Exploring an antibody interface on a bacterial ABC-three component protein

The surface this antibody covers is made of two helical stretches, neighboring strands and a glycine-rich loop, with greasy side chains lying among lysines and other polar residues. It belongs to the bacterial ABC-three component system middle component 2. All structures and binding effects here are model predictions, so experiments might tell a different story.

The target sequence is: MNNNGLFNSLFEMELRTLLLLSVDVKNPYAIERIVALDFISCYAADFSLPHGNLHGENNYKYGEISNRRLLVQQAVKALVLKGLVNVVIGRGYLFSISEQGKMFIKKLENTYAKDYKTIAKAAVKKYRKDSDEEVLALIQYFSLKSLKG

The starting antibody Fv is: VH: DVQLQESGPSLVKPSQTLSLTCSVTGDSISNGLWSWIRKFPGNRLEYMGYVAVGDYIYYNPSLKSRISITRDTSKNQYYLDLNSVTTEDTATYYCANGRVLYWGQGTLVTVSA VL: DIVLTQSPATLSVTPGNSVSLSCRASQSILDFLHWYQQKSHESPRLLIKFATELESGIPSRFSGSGSGTDFTLSINSVETEDFGMYFCQQLITSLVTFGGGTKLEIK

Modelled complex:
């Protein structure tokens, strides 16, 4: 599959967001953390994680981040509307998978969903101690390197 | 297109149970979230609760001792039971998809002796 | 509970003029706010999703703005079919709540 439109439709972003939140059910995430961990999970090899890049090689992948942020915001709103994601209001707006969302995910049996979930678990574990800002800074660092290449 | 249609009695006596059915076409109720809302005389809207995938439920705390929302996925229907009604439960009752996207037509239920 | 306060309660307008309806939340709801129109004997009709997103099939004379606690529904050049009740709704919490409504009527 191509590394662009087919992997970043609103529907696909909704599914990946649910899958990502499902691997860390006790820790709600800000939008920025969802964006960062989704990007890392889609391009895992660039971050020394197991599996290849699910979205293939894309010389412009780091230029996608602003569009990815917008799409993640749209996906999270749709998921809240459907009751699959809860909002946690505290020191900001955080998001966690709901009980309905967990049940919905259990019905997903395709290979992409299984691969993404496996990679997302690894990404969450690797960056558990890093703040949202630190993980975003890492992606920005690799973005600057890709522009010079 | 998702369509929702309420059905049930239009008159209920005090102390009885108000029971309504929502028939859904154009989508399966096996997934998603299926709500009941009511509108009182004077145009005040109240969210009553929902039933969702896995028969997970949520009820408005103000109704929690009297309300039951259930579904039958084989009929593609979901239901509202409101126990021990009073004249203050007189309202137009709506079923709705999600929180909230599409509304049914609404059915007026009058609670009167 | 998140309280939504709509003002004014009634708004009289001559067709062709423009109006703005207010909805204020008791705490921040981000942009998790919908606007509905309800005419007599009809079900509510979704106009605006998430504060600013015009629903498909809704005339472009309707628009929404705001975020956080202060939200506005604007109608440019009100038409006679626009008269009726307008409600805001928040969906940021599991308990959905609605505003008390604004009645838009002919002046």
């Amino acid at each position: 599959m191509n590394n662009n439109g087919l992997f970043n439709s609103l529907f696909e972003m909704e599914l990946r967001t649910l899958l990502l939140l499902s691997v860390d059910v006790k820790n709600p995430y800000a939008i920025e953390r969802i964006v960062a961990l989704d990007f890392i999970s889609c391009y895992a090899a660039d971050f020394s994680l197991p599996h290849g890049n699910l979205h293939g090689e894309n010389n412009y992948k780091y230029g996608e981040i602003s569009n990815r942020r917008l799409l993640v915001q749209q996906a999270v709103k749709a998921l809240v509307l459907k009751g699959l994601v809860n909002v946690v209001i505290g020191r900001g707006y955080l998001f966690s998978i709901s009980e309905q969302g967990k049940m919905f995910i259990k019905k997903l049996e395709n290979t992409y969903a299984k691969d993404y979930k496996t990679i997302a678990k690894a990404a969450v574990k690797k960056y558990r101690k890093d703040s949202d800002e630190e993980v975003l800074a890492l992606i920005q660092y690799f973005s600057l390197k890709s522009l010079k290449g | 297109d998702v369509q929702l249609q309420e059905s049930g009695p239009s008159l209920v006596k005090p102390s009885q149970t108000l029971s309504l059915t929502c028939s859904v076409t154009g989508d399966s109720i096996s997934n998603g979230l299926w709500s009941w809302i009511r509108k009182f005389p004077g145009n005040r809207l109240e969210y009553m609760g929902y039933v969702a995938v896995g028969d997970y439920i949520y009820y408005n705390p103000s109704l929690k001792s009297r309300i039951s929302i259930t579904r039958d996925t084989s009929k593609n229907q979901y239901y509202l039971d409101l126990n021990s009604v009073t004249t203050e439960d007189t309202a137009t009752y709506y079923c709705a998809n999600g929180r909230v996207l599409y509304w049914g037509q609404g059915t007026l239920v009058t609670v009167s002796a | 509970d998140i309280v939504l306060t709509q003002s004014p309660a009634t708004l009289s307008v001559t067709p062709g003029n423009s109006v703005s309806l207010s909805c204020r939340a008791s705490q921040s709801i981000l942009d998790f706010l919908h606007w509905y129109q309800q005419k007599s004997h009809e079900s509510p009709r979704l106009l605006i999703k998430f504060a600013t997103e015009l629903e498909s099939g809704i005339p472009s004379r309707f628009s929404g703005s705001g975020s956080g606690t202060d939200f506005t529904l604007s109608i440019n050049s009100v038409e006679t079919e626009d008269f009726g009740m307008y409600f805001c709704q928040q969906l940021i919490t599991s308990l959905v709540t609605f505003g008390g409504g604004t009645k838009l009527e002919i002046k």

Numbering runs sequentially along each chain. Antibody residues are labeled heavy or light, and the others are the target's. Initially, the light CDR loops cover target Lys77, Val80, Leu81, Val87 and Tyr93. Heavy CDR-H3 also meets Val80 and Leu81, while CDR-H1 and CDR-H2 face the helix bearing Gln100 and Lys107. Each mutant is built on and compared with the reference, the best design so far.

Heavy G98S with light A51E and L91V is likely an improvement. Light Val91 rests on target Leu81 as the leucine did, heavy Ser98 still only grazes it, and light Glu51 makes no lasting contact. Heavy Tyr56 picks up target Met103, while heavy Arg99 loses its hydrogen bond to the target Val80 backbone. These shifts do not clearly explain the gain, but all three mutations enter the reference.

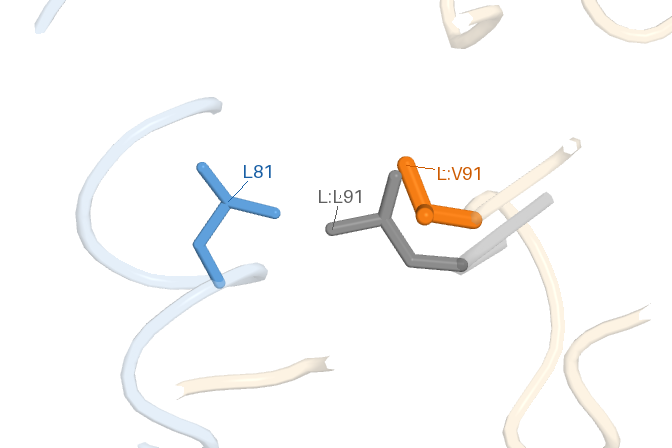
Light L91V beside target Leu81, with the old side chain gray, the new one orange and target residues blue. Each close-up shows one of several predicted models, with close polar atoms joined by dashes; the text goes by what most predictions agree on, which may be fewer bonds.

With heavy V53I plus light S28R and V91F, the predicted effect on binding is neutral. Heavy Val53 only brushes target Gln100 and Met103, whereas isoleucine sits against both and reaches Phe104 and Lys107. Light Arg28 adds a backbone hydrogen bond to its contact with target Tyr93, light Phe91 stays on Leu81, and the heavy Arg99 bond returns. The fuller interface brings no evident benefit, so the reference stands.

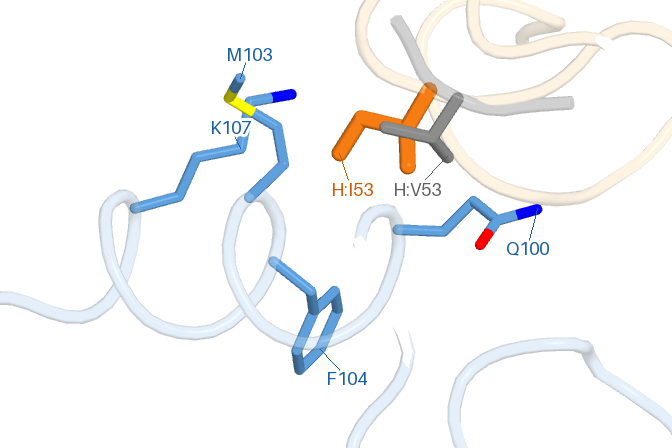
Heavy V53I with target Gln100, Met103, Phe104 and Lys107.

For light L30V, D31Y and F50D, predicted binding seems far weaker than the reference's, and the complex has no reliable structure. In the reference, light Leu30 touches target Tyr93, light Asp31 forms a salt bridge with Lys77, and light Phe50 lies against Lys77 and Leu81. Removing that charge partner and putting an acid beside a leucine could both be costly.

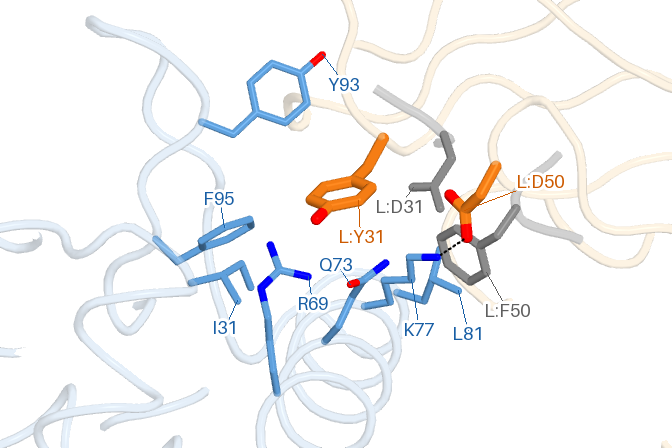
Light D31Y and F50D amid target residues including Lys77, Leu81, Tyr93 and Phe95.

Heavy N31E with light F50Y is likely a major setback, leaving the antibody's placement uncertain. Heavy Asn31 normally hydrogen-bonds to target Lys107, and glutamate looks a reasonable partner for a lysine. Tyrosine merely adds a hydroxyl to light Phe50. Either site may have little spare room, but the pair cannot tell us which.

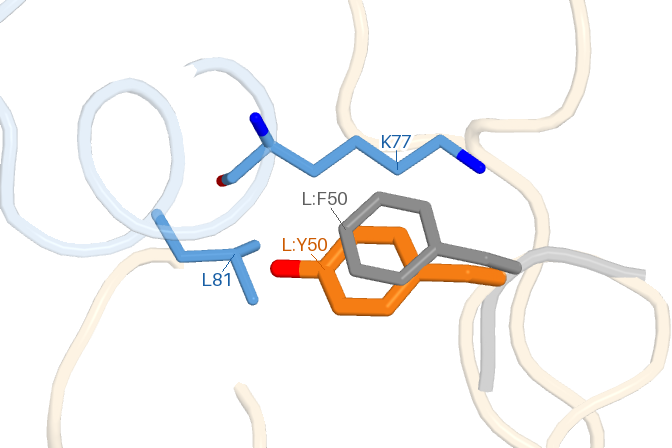
Light F50Y laid onto the reference pose, near target Lys77 and Leu81.

The computed effect of light S28T, H34R and F50W is strongly negative, with no dependable binding mode. Light Ser28 had contacted target Tyr93, and light His34 had skimmed Leu81. A charged arginine and a bulky tryptophan may both be hard to fit beside that leucine.

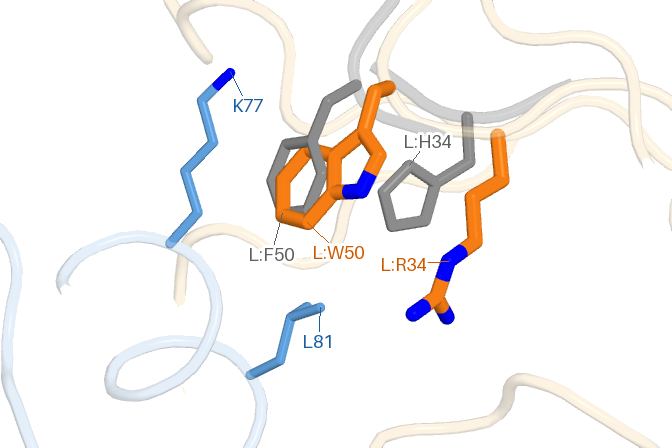
Light F50W and H34R near target Lys77 and Leu81.

With heavy V53I and light V91F, modelled binding seems stronger than the reference's. Heavy Ile53 turns a glancing contact into packing on target Gln100, Met103 and Phe104, and light Phe91 covers Val80 as well as Leu81. Heavy Arg99 regains its bond to target Val80. The larger hydrophobic side chains plausibly fill the interface better, and both are kept. The earlier neutral mutant differs only by light S28R, which apparently offsets the gain in that setting.

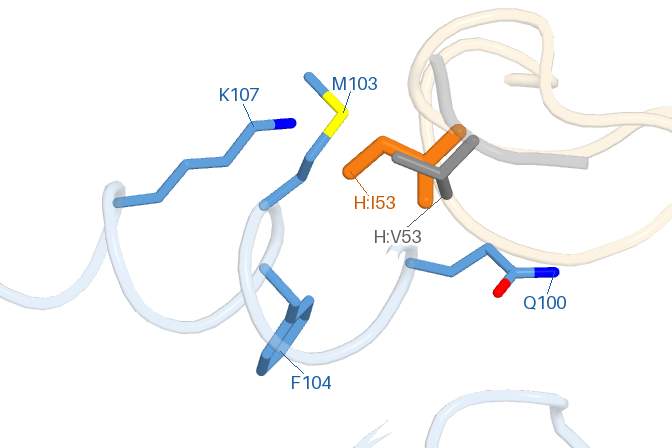
Heavy V53I against target Gln100, Met103, Phe104 and Lys107.

Heavy G32K is likely an improvement. Neither glycine nor lysine holds a steady contact with the target, so contacts offer no explanation, although replacing glycine could stiffen CDR-H1. The lysine joins the reference.

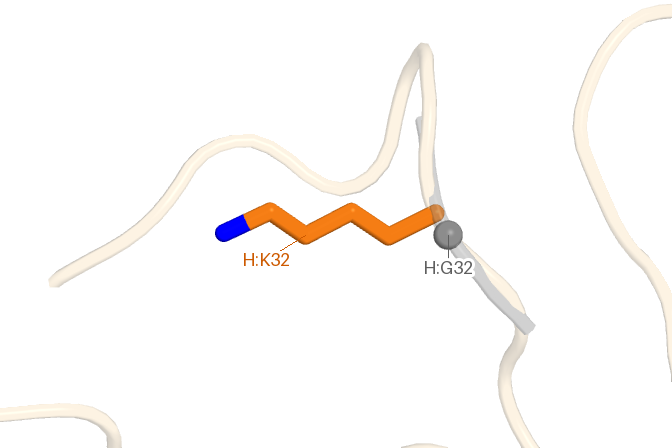
Heavy G32K, with no target residue close enough to draw.

For heavy L33Y with S98M, the expected effect on binding is sharply negative, and no convincing complex emerges. In the reference, heavy Leu33 leans on target Lys82 and heavy Ser98 now sits against Leu81. Both replacements are bigger, so crowding is a possible cause.

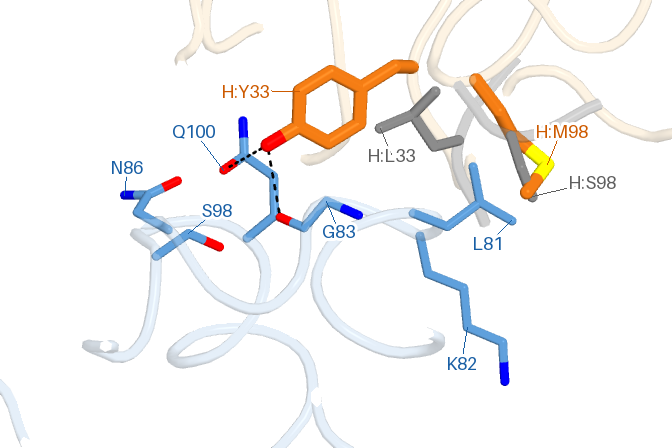
Heavy L33Y and S98M near target residues including Leu81, Lys82 and Gly83.

For light F91L, predicted binding seems level with the reference, which stays unchanged. Leucine keeps target Leu81 but gives up Val80. The ring thus looks dispensable, hinting that heavy Ile53 matters more in the pair adopted earlier.

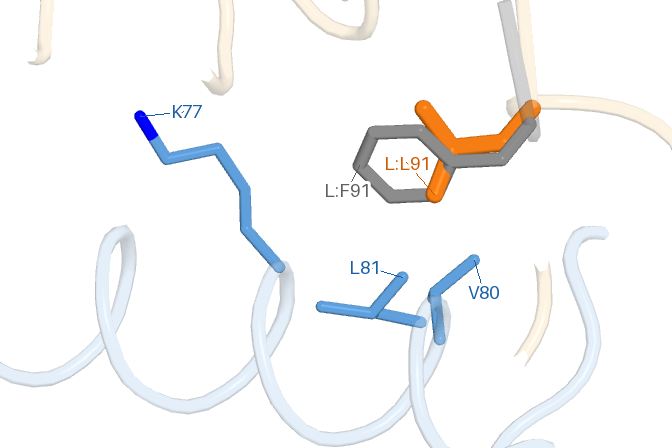
Light F91L beside target Lys77, Val80 and Leu81.

Light F32V is likely a large setback. This CDR-L1 phenylalanine spans target Lys77, Val80 and Phe95, while valine retains only Lys77. Since nothing else is mutated, this is good evidence that the hydrophobic patch needs a side chain with the ring's reach.

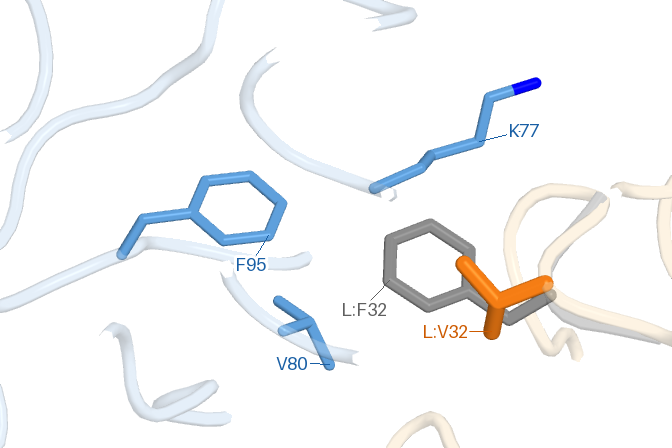
Light F32V with target Lys77, Val80 and Phe95.

Combining heavy I53F with light D31L and F50I has a strongly negative predicted effect and yields no trustworthy pose. Phenylalanine may be too large where heavy Ile53 nestles against the target's Gln100 helix. Meanwhile target Lys77 is deprived of both the light Asp31 charge and the light Phe50 ring.

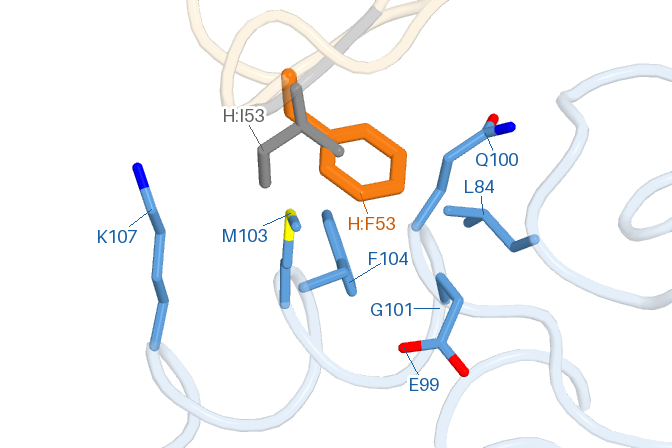
Heavy I53F laid onto the reference pose, among target residues including Gln100, Met103, Phe104 and Lys107.

With heavy L33I and I53L plus light F91V, computed binding seems far below the reference, and the docking is uncertain. The mutations affect contacts with target Lys82, the Gln100 helix and the Val80–Leu81 patch, respectively. All stay hydrophobic, and light Val91 has served in an earlier reference, so the altered branching in the heavy chain may be the problem.

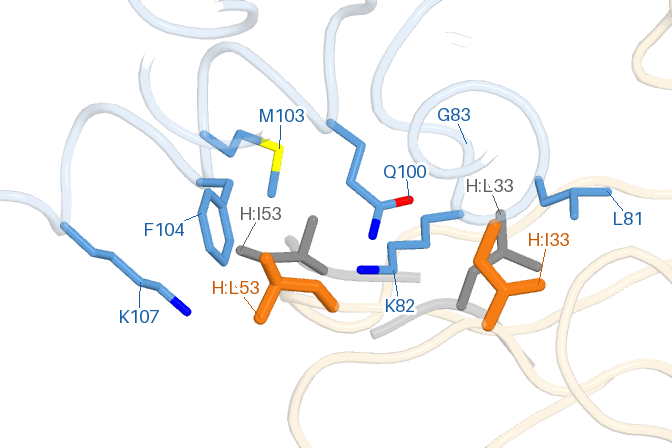
Heavy I53L and L33I near target residues including Lys82, Gln100, Met103 and Phe104.

Heavy Y56F with light L30G is likely a setback. Heavy Phe56 keeps target Glu99 and Gln100 and adds Met103. Light Gly30 trades side-chain packing on target Tyr93 for a backbone hydrogen bond, and light Phe32 reaches Val87. The contacts give no clear cause, though the tyrosine hydroxyl may suit its polar neighbors.

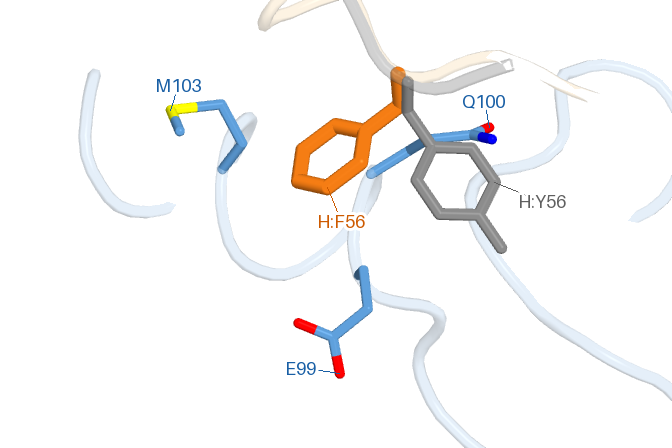
Heavy Y56F beside target Glu99, Gln100 and Met103.

The modelled effect of light I92W is heavily negative, with no credible placement on the target. Light Ile92, in CDR-L3, fits against the target's strand residues Val87 and Tyr93. Tryptophan is also hydrophobic, but its broad, rigid ring probably overfills the space.

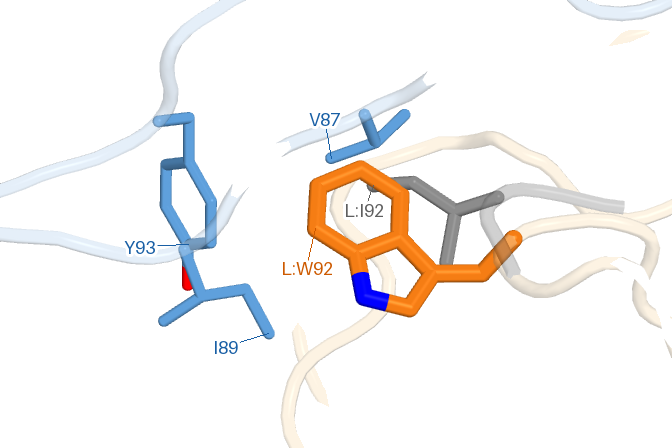
Light I92W near target Val87, Ile89 and Tyr93.

For heavy Y56W, S98Q and R99S, predicted binding seems much weaker than the reference's, and the antibody adopts a different pose. Heavy Trp56 leaves target Glu99 and Gln100 for Val76, Lys77, Val80 and Phe95. Heavy Gln98 only skims target Leu81, and heavy Ser99 bonds to the Leu81 backbone but lacks arginine's bond to Val80. Losing that anchor may help the tryptophan settle elsewhere.

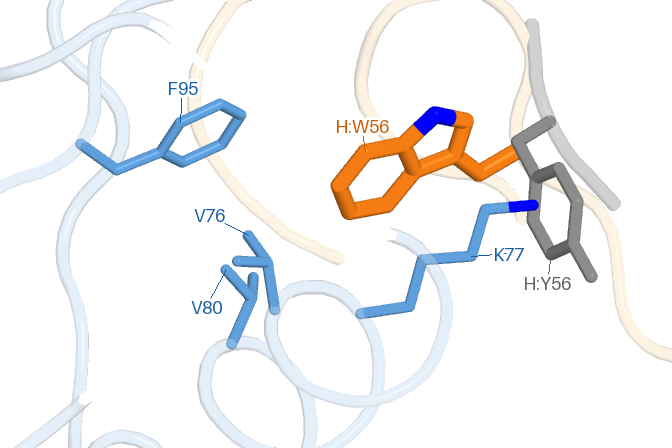
Heavy Y56W with target Val76, Lys77, Val80 and Phe95, the old binder laid onto the new pose.

The combination of light S28R, L30G and S94D is likely an improvement. Where light Ser28 had a backbone bond to target Tyr93, arginine lies against that residue and hydrogen-bonds to the Gly90 and Arg91 backbone. Light Gly30 swaps packing on target Tyr93 for a backbone bond, and light Asp94, like the serine, makes no stable contact. Light Phe32 and Ile92 gain target Val87 and Ile89, respectively. Neither S28R nor L30G has been part of a gain before, so they may work together, with glycine letting the loop settle closer. All three mutations are carried forward.

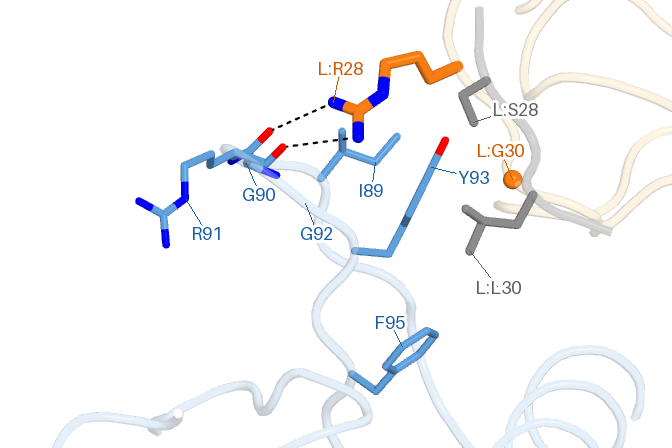
Light S28R and L30G along the target stretch from Ile89 to Tyr93, with Phe95 nearby.

Heavy A52G with light F32L and F91Y has a severely negative predicted effect, leaving no well-defined complex. Glycine removes the methyl that meets target Gln100, and tyrosine brings a hydroxyl toward Val80 and Leu81. Leucine replaces the ring spanning target Lys77, Val80, Val87 and Phe95, echoing the trouble with light F32V.

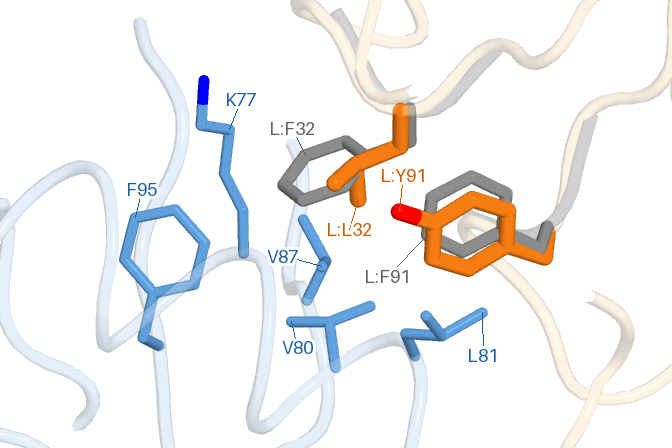
Light F32L and F91Y laid onto the reference pose, near target Lys77, Val80, Leu81, Val87 and Phe95.

The best design overall carries heavy G32K, V53I and G98S with light S28R, L30G, A51E, L91F and S94D. Its interface is confidently modelled, and its predicted binding is far better than the starting antibody's.

Its sequence is: VH: DVQLQESGPSLVKPSQTLSLTCSVTGDSISNKLWSWIRKFPGNRLEYMGYVAIGDYIYYNPSLKSRISITRDTSKNQYYLDLNSVTTEDTATYYCANSRVLYWGQGTLVTVSA VL: DIVLTQSPATLSVTPGNSVSLSCRASQRIGDFLHWYQQKSHESPRLLIKFETELESGIPSRFSGSGSGTDFTLSINSVETEDFGMYFCQQFITDLVTFGGGTKLEIK

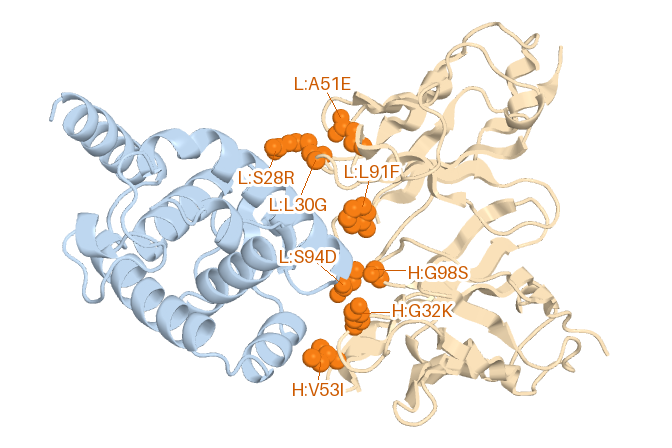
The final complex, with the target pale blue, the antibody pale orange and side chains that differ from the start as orange spheres.

The predictions favor well-fitted hydrophobic cover over target Val80, Leu81, Val87 and Phe95. That means phenylalanine at light 32, isoleucine at light 92 and either phenylalanine or leucine at light 91. They also favor keeping light Phe50 and the acidic light Asp31 and Glu53 around target Lys77, although Phe50 and Asp31 are only changed in combinations and Glu53 is untested.

On the heavy side, the favored set is Ile53 and Tyr56 against the target's Gln100 helix, Asn31 bonding to Lys107, Leu33 on Lys82, a small Ser98 by Leu81 and Arg99 gripping the Val80–Leu81 backbone. At the target's loop and Tyr93, light Arg28 with Gly30 supplies favorable hydrogen bonds. The predictions argue most directly against shrinking light Phe32 or putting tryptophan at light 92, and more tentatively against replacing light Phe50 or adding bulk at heavy 33 and 98.